Side-chain swaps in a nanobody directed at a Chitinophaga receiver domain

A loop phenylalanine, lying beside a leucine-rich helix edged with acidic residues, marked the site on the target, a response regulator receiver domain-containing protein from Chitinophaga. The binder was a nanobody (VHH). All structures were modeled, so every effect on binding is a prediction rather than a measurement.

Target sequence: MTRKILITESEVDIKLLLSSLLKKHYQISFVNDAKLLLEGAFEKPDLFILNSQLPDHNILEVCRRLKSDINTKEIPILIISASEDIDSLMEACPGDDFIRKPFSGSELLAKVHSAINTNITSK

Starting nanobody: QVQLVETGGGLVQAGGSLRLSCATSGFTHYPILNGWYRQAPGKERELVASIADDGDTYYADSVKGRFTISRDNAKNTISLEMNSLKPDDTAVYYCNIITRDNFYTRNWGQGTQVTVSS

Modelled complex:
């Protein structure tokens, strides 16, 4: 069964890049706007990949909503962020992992694999 | 280090055609995505077309049906065939390749000027 990944990204070239790398192993869907995550208007994935710099919405609010909802709280979250922001994001967002920009495709694949395969182990 | 050389730009009348070419070299992994971008004066650089390693293509709405991207892996070249050109297509055109190891880094060359007169 192909694992599903839901990604927050609005820039077309970044979507194509992520899709080109990840679609070989996973079923990929995108949301352009964090509002859909806050409203629950999405098919439940096996992994969220969230951009910390979303337009019009606070990544902390999104993380809190997903971790408080019984339907999504066990789904791992991988946060993509600029290096300068990660320490404060880790303190404020209970995501499972993060990846600093700039990153390689190999680093992304490793982080995604780890997040999906360790979601069985409770913390 | 990746090297990119764009050629094939020029002056053309509206309704005309041009073929852009991009010679690429210096990558250690085959590209996962190849793209053509353009930048008109006073505007942000925008993605025009891309082709993935599996052959999937993307075109901006403004160029669909008029432009065709292709890749020749034997020659390490990326081409953009541009038909039915409009004055709004006037811009400097840039190619880019992305490999697994150069995922978020963009290196832009000089580009090639395309000017479409009415």

Residues were numbered sequentially along each chain, not by an antibody scheme. Initially, the binder's CDR1 and CDR2 lay along the target helix around L16 and L17, while CDR3 also reached the target's K101 to S104 loop. Both chains had an F103.

Trial 1 made the CDR2 swap A52L, at an alanine that only grazed target S20. With A52L, the binder was expected to bind more tightly, and this became the running best. The leucine lightly touched target L16 and S20. Elsewhere, binder Y37 gained a hydrogen bond to target D13, CDR1 packing shifted, and binder D54 lost its salt bridge to target K23. The benefit may have come from this resettling as much as from the leucine's own contacts.

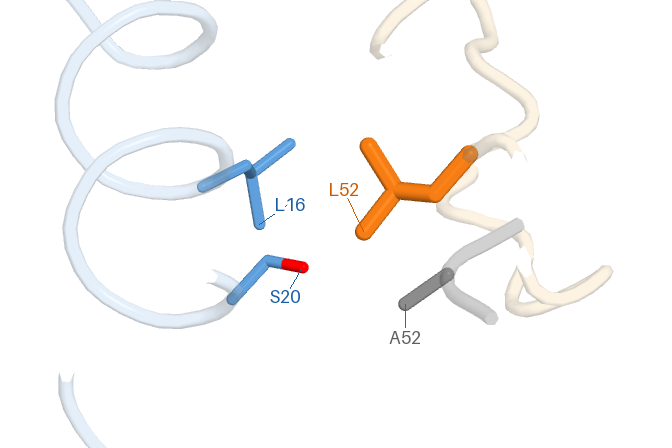
A52L beside target L16 and S20, with the old side chain in gray, the new one in orange and target residues in blue. Throughout, dashed lines are the polar contacts of just the one model drawn; the text follows the consensus of the predictions, so the two can differ.

Trial 2 introduced F103R in CDR3, where the phenylalanine rested against target L17, L21, F103 and G105 and shared a backbone hydrogen bond with target F103. Swapping in arginine was predicted to leave a far weaker binder. The variant could not be placed reliably on the target, plausibly because this nonpolar patch offered nothing to offset burying a charge.

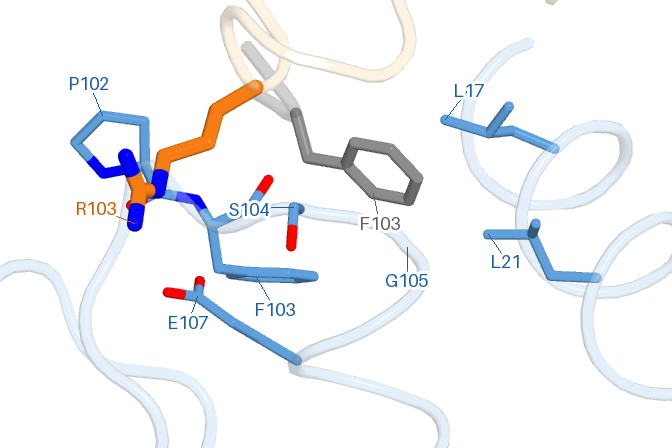
F103R, overlaid on the earlier design's pose, near target L17, L21, F103 and G105.

Trial 3 concerned L52F, replacing the CDR2 leucine that brushed target L16 and S20. It made little difference to predicted binding, and leucine stayed. The ring packed against target L16, L17 and S20, but binder L33 lost its packing with L17, suggesting that one contact had been traded for another.

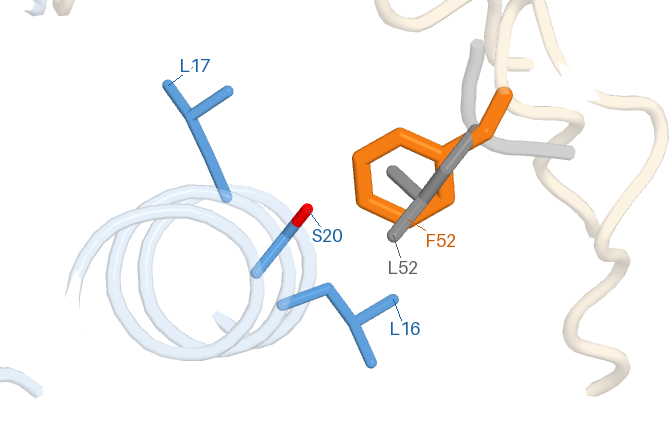
L52F with target L16, L17 and S20.

Trial 4 combined I98M/R106G in CDR3, where the isoleucine lay against target L17 and the arginine formed a salt bridge with target D13. Placed in the running best, the pair seemed unfavorable to modeled binding. Methionine reached target D13, I14 and L17, while glycine made no lasting contact. Losing the charge pair may have outweighed the wider packing, although neither swap was tested alone.

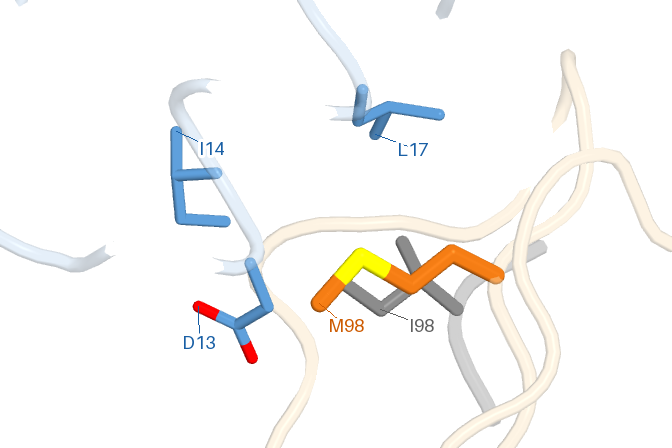
I98M with target D13, I14 and L17.

Trial 5 made Y58G/N102S. The CDR2 tyrosine had covered target V12 and L16, and the CDR3 asparagine had skimmed target P102 and F103. After these swaps, computed affinity was far lower. Serine kept the same faint contacts, whereas glycine held none steadily. Uncovering the nonpolar helix surface was the likelier cause, though the paired swap left this unproven.

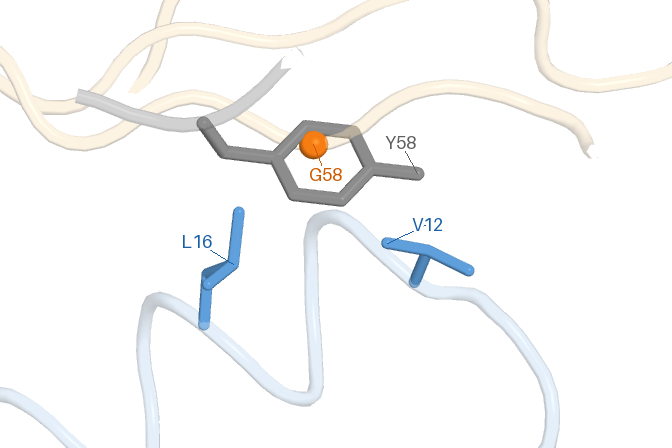
Y58G with target V12 and L16.

Trial 6 introduced D101V at a CDR3 aspartate in marginal contact with target F103 and S104. With valine, the binder was expected to bind about as tightly, and the swap was not kept. Valine touched the same residues just as lightly, so despite some contact changes elsewhere, the position appeared peripheral.

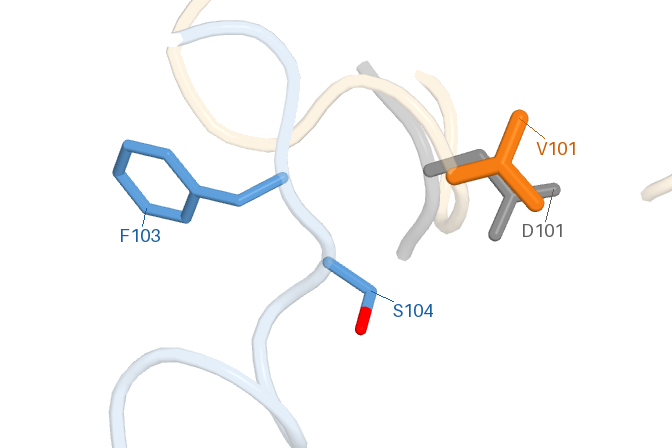
D101V with target F103 and S104.

Trial 7 exchanged neighboring CDR3 rings through F103Y/Y104F. Binder F103 occupied the patch around target L17 and L21, while Y104 hydrogen-bonded to target E9 and nestled against target I14, I80, K101 and F103. The exchange was predicted to leave a much weaker binder. No dependable pose emerged. Adding a hydroxyl at a nonpolar patch, removing one beside E9, or both could have been responsible.

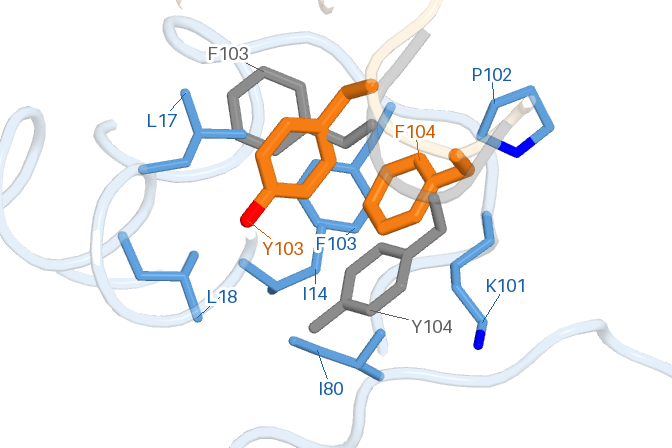
F103Y/Y104F, overlaid on the earlier design's pose, near target I14, L17, I80, K101 and F103.

Trial 8 turned to D56Y/I98T. In the running best, the CDR2 aspartate scarcely reached target K23, and the CDR3 isoleucine leaned on target L17. The pair hurt predicted binding badly. Tyrosine grazed target L16 and threonine still met L17, so the contacts did not explain so large a loss. A smaller, more polar residue against that leucine may have contributed.

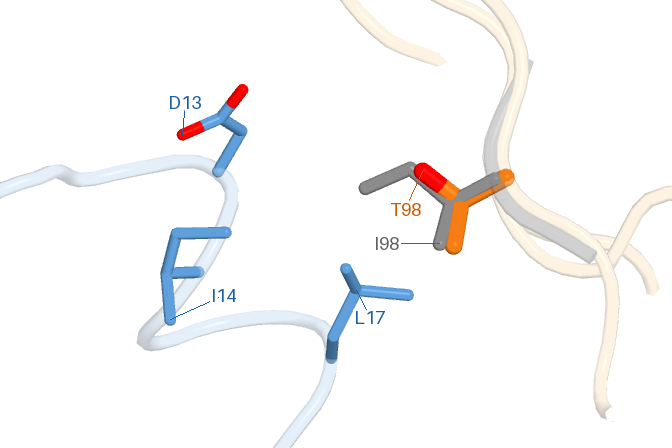
I98T with target D13, I14 and L17.

Trial 9 made R100S in CDR3, where the arginine's backbone hydrogen-bonded to that of target G105. The swap seemed largely inconsequential for modeled binding and was not retained. Serine lost that bond and only brushed target F103, S104 and G105. New contacts, including a hydrogen bond between binder D54 and target S20, may have compensated.

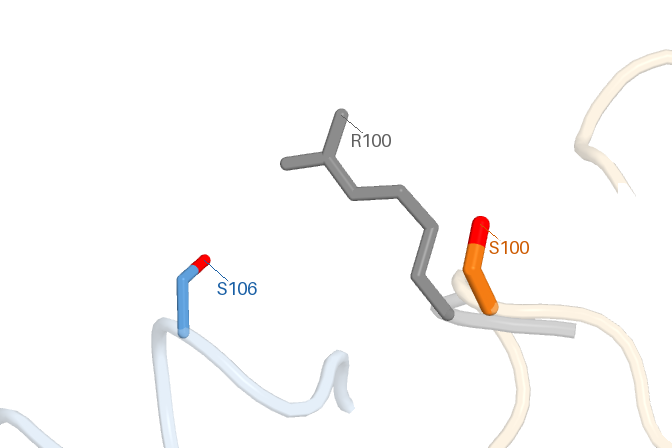
R100S with target S106.

Trial 10 tested Y104F alone, at the tyrosine that bonded to target E9 and sat among target I14, I80, K101 and F103. After the swap, predicted affinity was much lower. Phenylalanine kept most of the packing but lost the I80 contact and the hydrogen bond. A ring in this position apparently depended on its hydroxyl to pair with the nearby carboxylate.

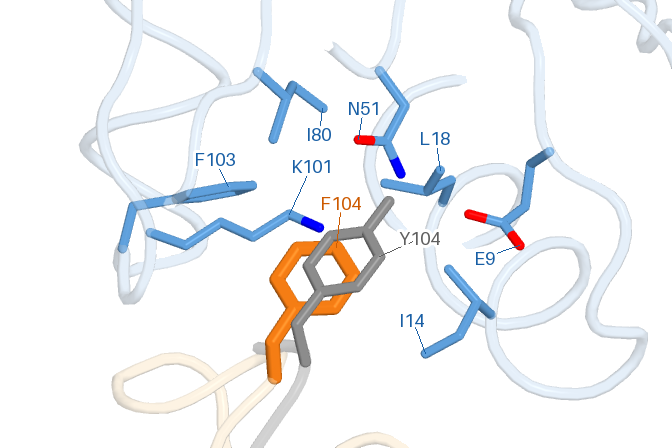
Y104F with target E9, I14, I80, K101 and F103.

Trial 11 introduced L33N in CDR1, where the leucine lay across target D13 and L17. With asparagine, the binder was expected to bind far less tightly. The new residue hydrogen-bonded to the backbone of target D13 but no longer packed against L17, suggesting that a polar contact was a poor substitute for nonpolar cover on this helix.

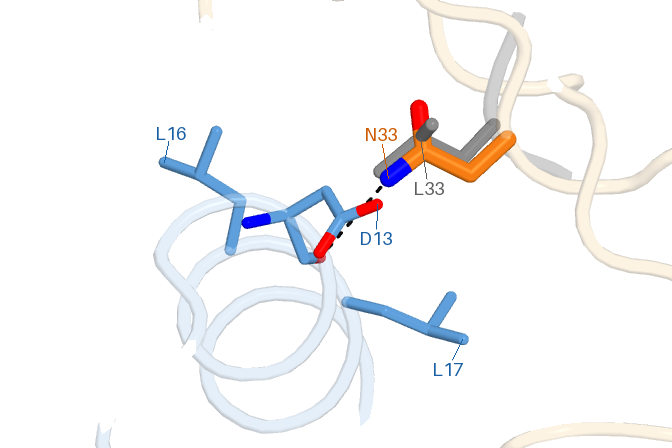
L33N with target D13, L16 and L17.

Trial 12 made T105S, at a CDR3 threonine that just reached target P102. Swapping in serine was predicted to give a stronger binder, and it joined A52L in the running best. Serine had no persistent target contact, so the interface offered no direct explanation. Removing the branched side chain might have eased the conformation of CDR3.

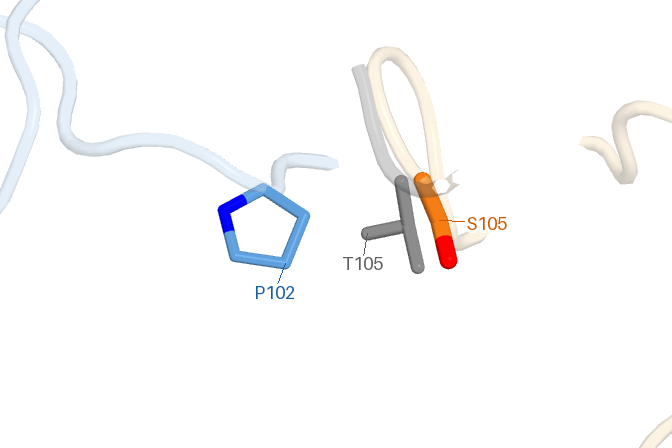
T105S with target P102.

Trial 13 concerned L33V/R100K, altering the leucine on target D13 and L17 and the arginine whose backbone bonded to target G105. The pair hurt predicted binding. Lysine preserved the backbone bond, while valine kept L17 but lost D13. Valine's shorter reach was a plausible cause, consistent with L33N, although its effect was not isolated.

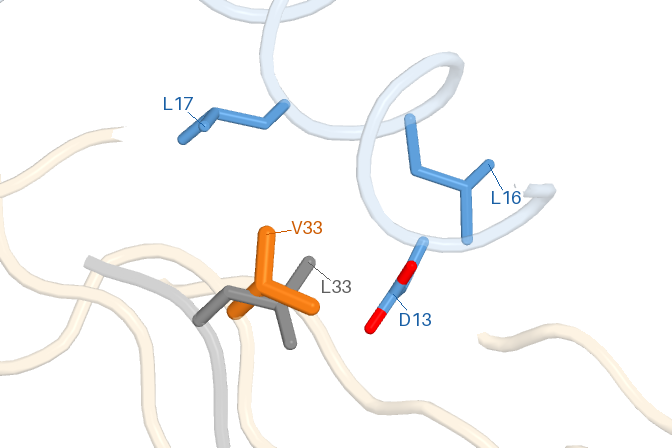
L33V with target D13, L16 and L17.

Trial 14 combined I32V/N102R. The CDR1 isoleucine had rested on target L17, and the CDR3 asparagine had lightly touched target P102 and F103. In the running best, the pair seemed favorable to modeled binding, and both swaps were carried forward. Valine maintained the L17 contact, and arginine now packed against P102. Its long side chain may have covered the proline better, but either swap could have supplied the gain.

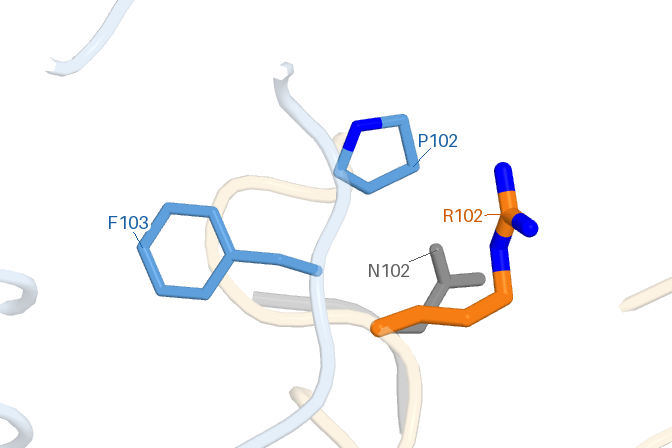
N102R with target P102 and F103.

Trial 15 made Y104L, replacing the tyrosine that bonded to target E9 and contacted target I14, I80, K101 and F103. After the swap, computed affinity was about the same, and tyrosine stayed. Leucine packed against target L18 and F103 and made a backbone hydrogen bond with target K101, while binder S50 gained a bond to target D13. The E9 bond was thus dispensable in this variant, perhaps because leucine could adopt an alternative fit unavailable to the flat ring in Y104F.

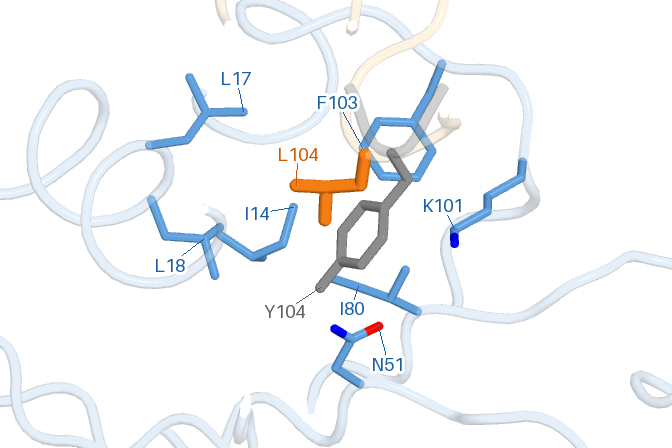
Y104L with target I14, L18, I80, K101 and F103.

Trial 16 reversed a charge with R100E, at the arginine linked through its backbone to target G105. With glutamate, the binder was expected to bind roughly as tightly, and the running best was unchanged. The link persisted, joined by hydrogen bonds to the backbone of target G105 and S106. Together with R100S, this suggested that side-chain charge mattered little here.

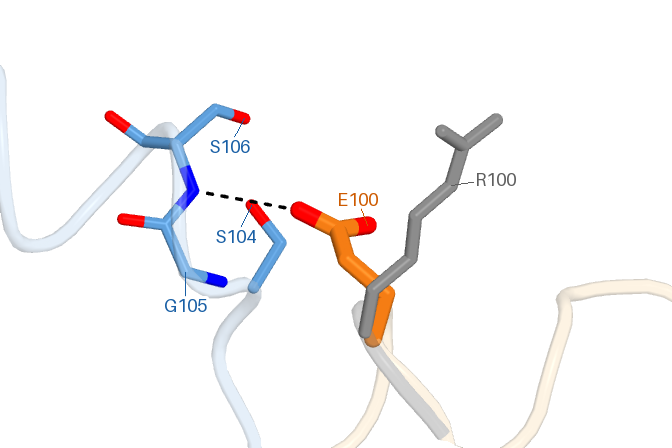
R100E with target S104, G105 and S106.

Trial 17 introduced F103M, at the binder ring that by then contacted target L17, L18, L21, F103 and G105. Swapping in methionine was predicted to leave a weaker binder. It kept the backbone bond and most of the packing, adding target S104 but losing L18, and binder Y104 no longer packed against target E9. A flexible nonpolar chain probably suited the patch better than arginine had, yet filled it less well than phenylalanine.

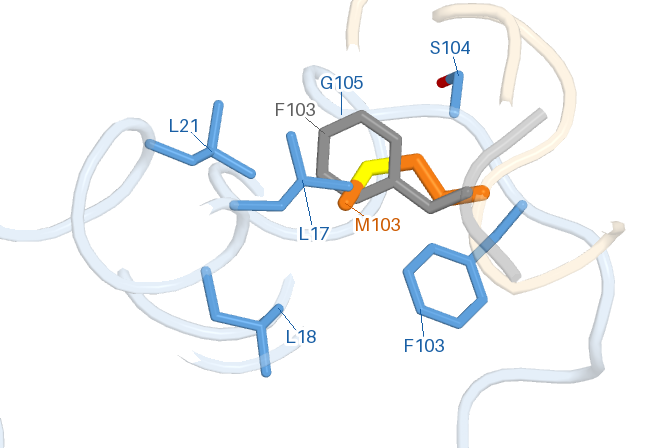
F103M with target L17, L18, L21, F103, S104 and G105.

The best design overall came from trial 14 and carried I32V/A52L/N102R/T105S. It was predicted to bind far better than the starting nanobody, with a confidently modeled interface.

Final nanobody: QVQLVETGGGLVQAGGSLRLSCATSGFTHYPVLNGWYRQAPGKERELVASILDDGDTYYADSVKGRFTISRDNAKNTISLEMNSLKPDDTAVYYCNIITRDRFYSRNWGQGTQVTVSS

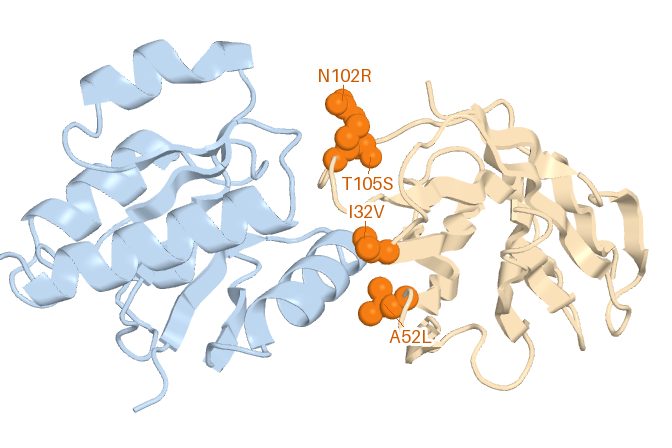
The whole final complex, with the target in pale blue, the binder in pale orange and side chains that differ from the start as orange spheres.

The predictions favored an interface anchored by binder positions 103 and 104: phenylalanine at 103 between the target's helix leucines and loop, and tyrosine at 104 reaching target E9, with leucine a comparable alternative to that tyrosine. Along the helix, they favored leucine at binder position 33 and leucine or phenylalanine at 52. Paired swaps gave less direct support to binder Y58 and I98 as nonpolar cover, to the V32 and R102 combination, and to R106, which in the final design formed salt bridges with target E11 and D13. Serine was preferred to threonine at binder position 105, while 100 and 101 tolerated the changes tried. The predictions argued against charge or methionine at binder position 103, phenylalanine at 104 and a polar residue at 33, and more tentatively against shortening the side chains at 33, 58, 98 and 106.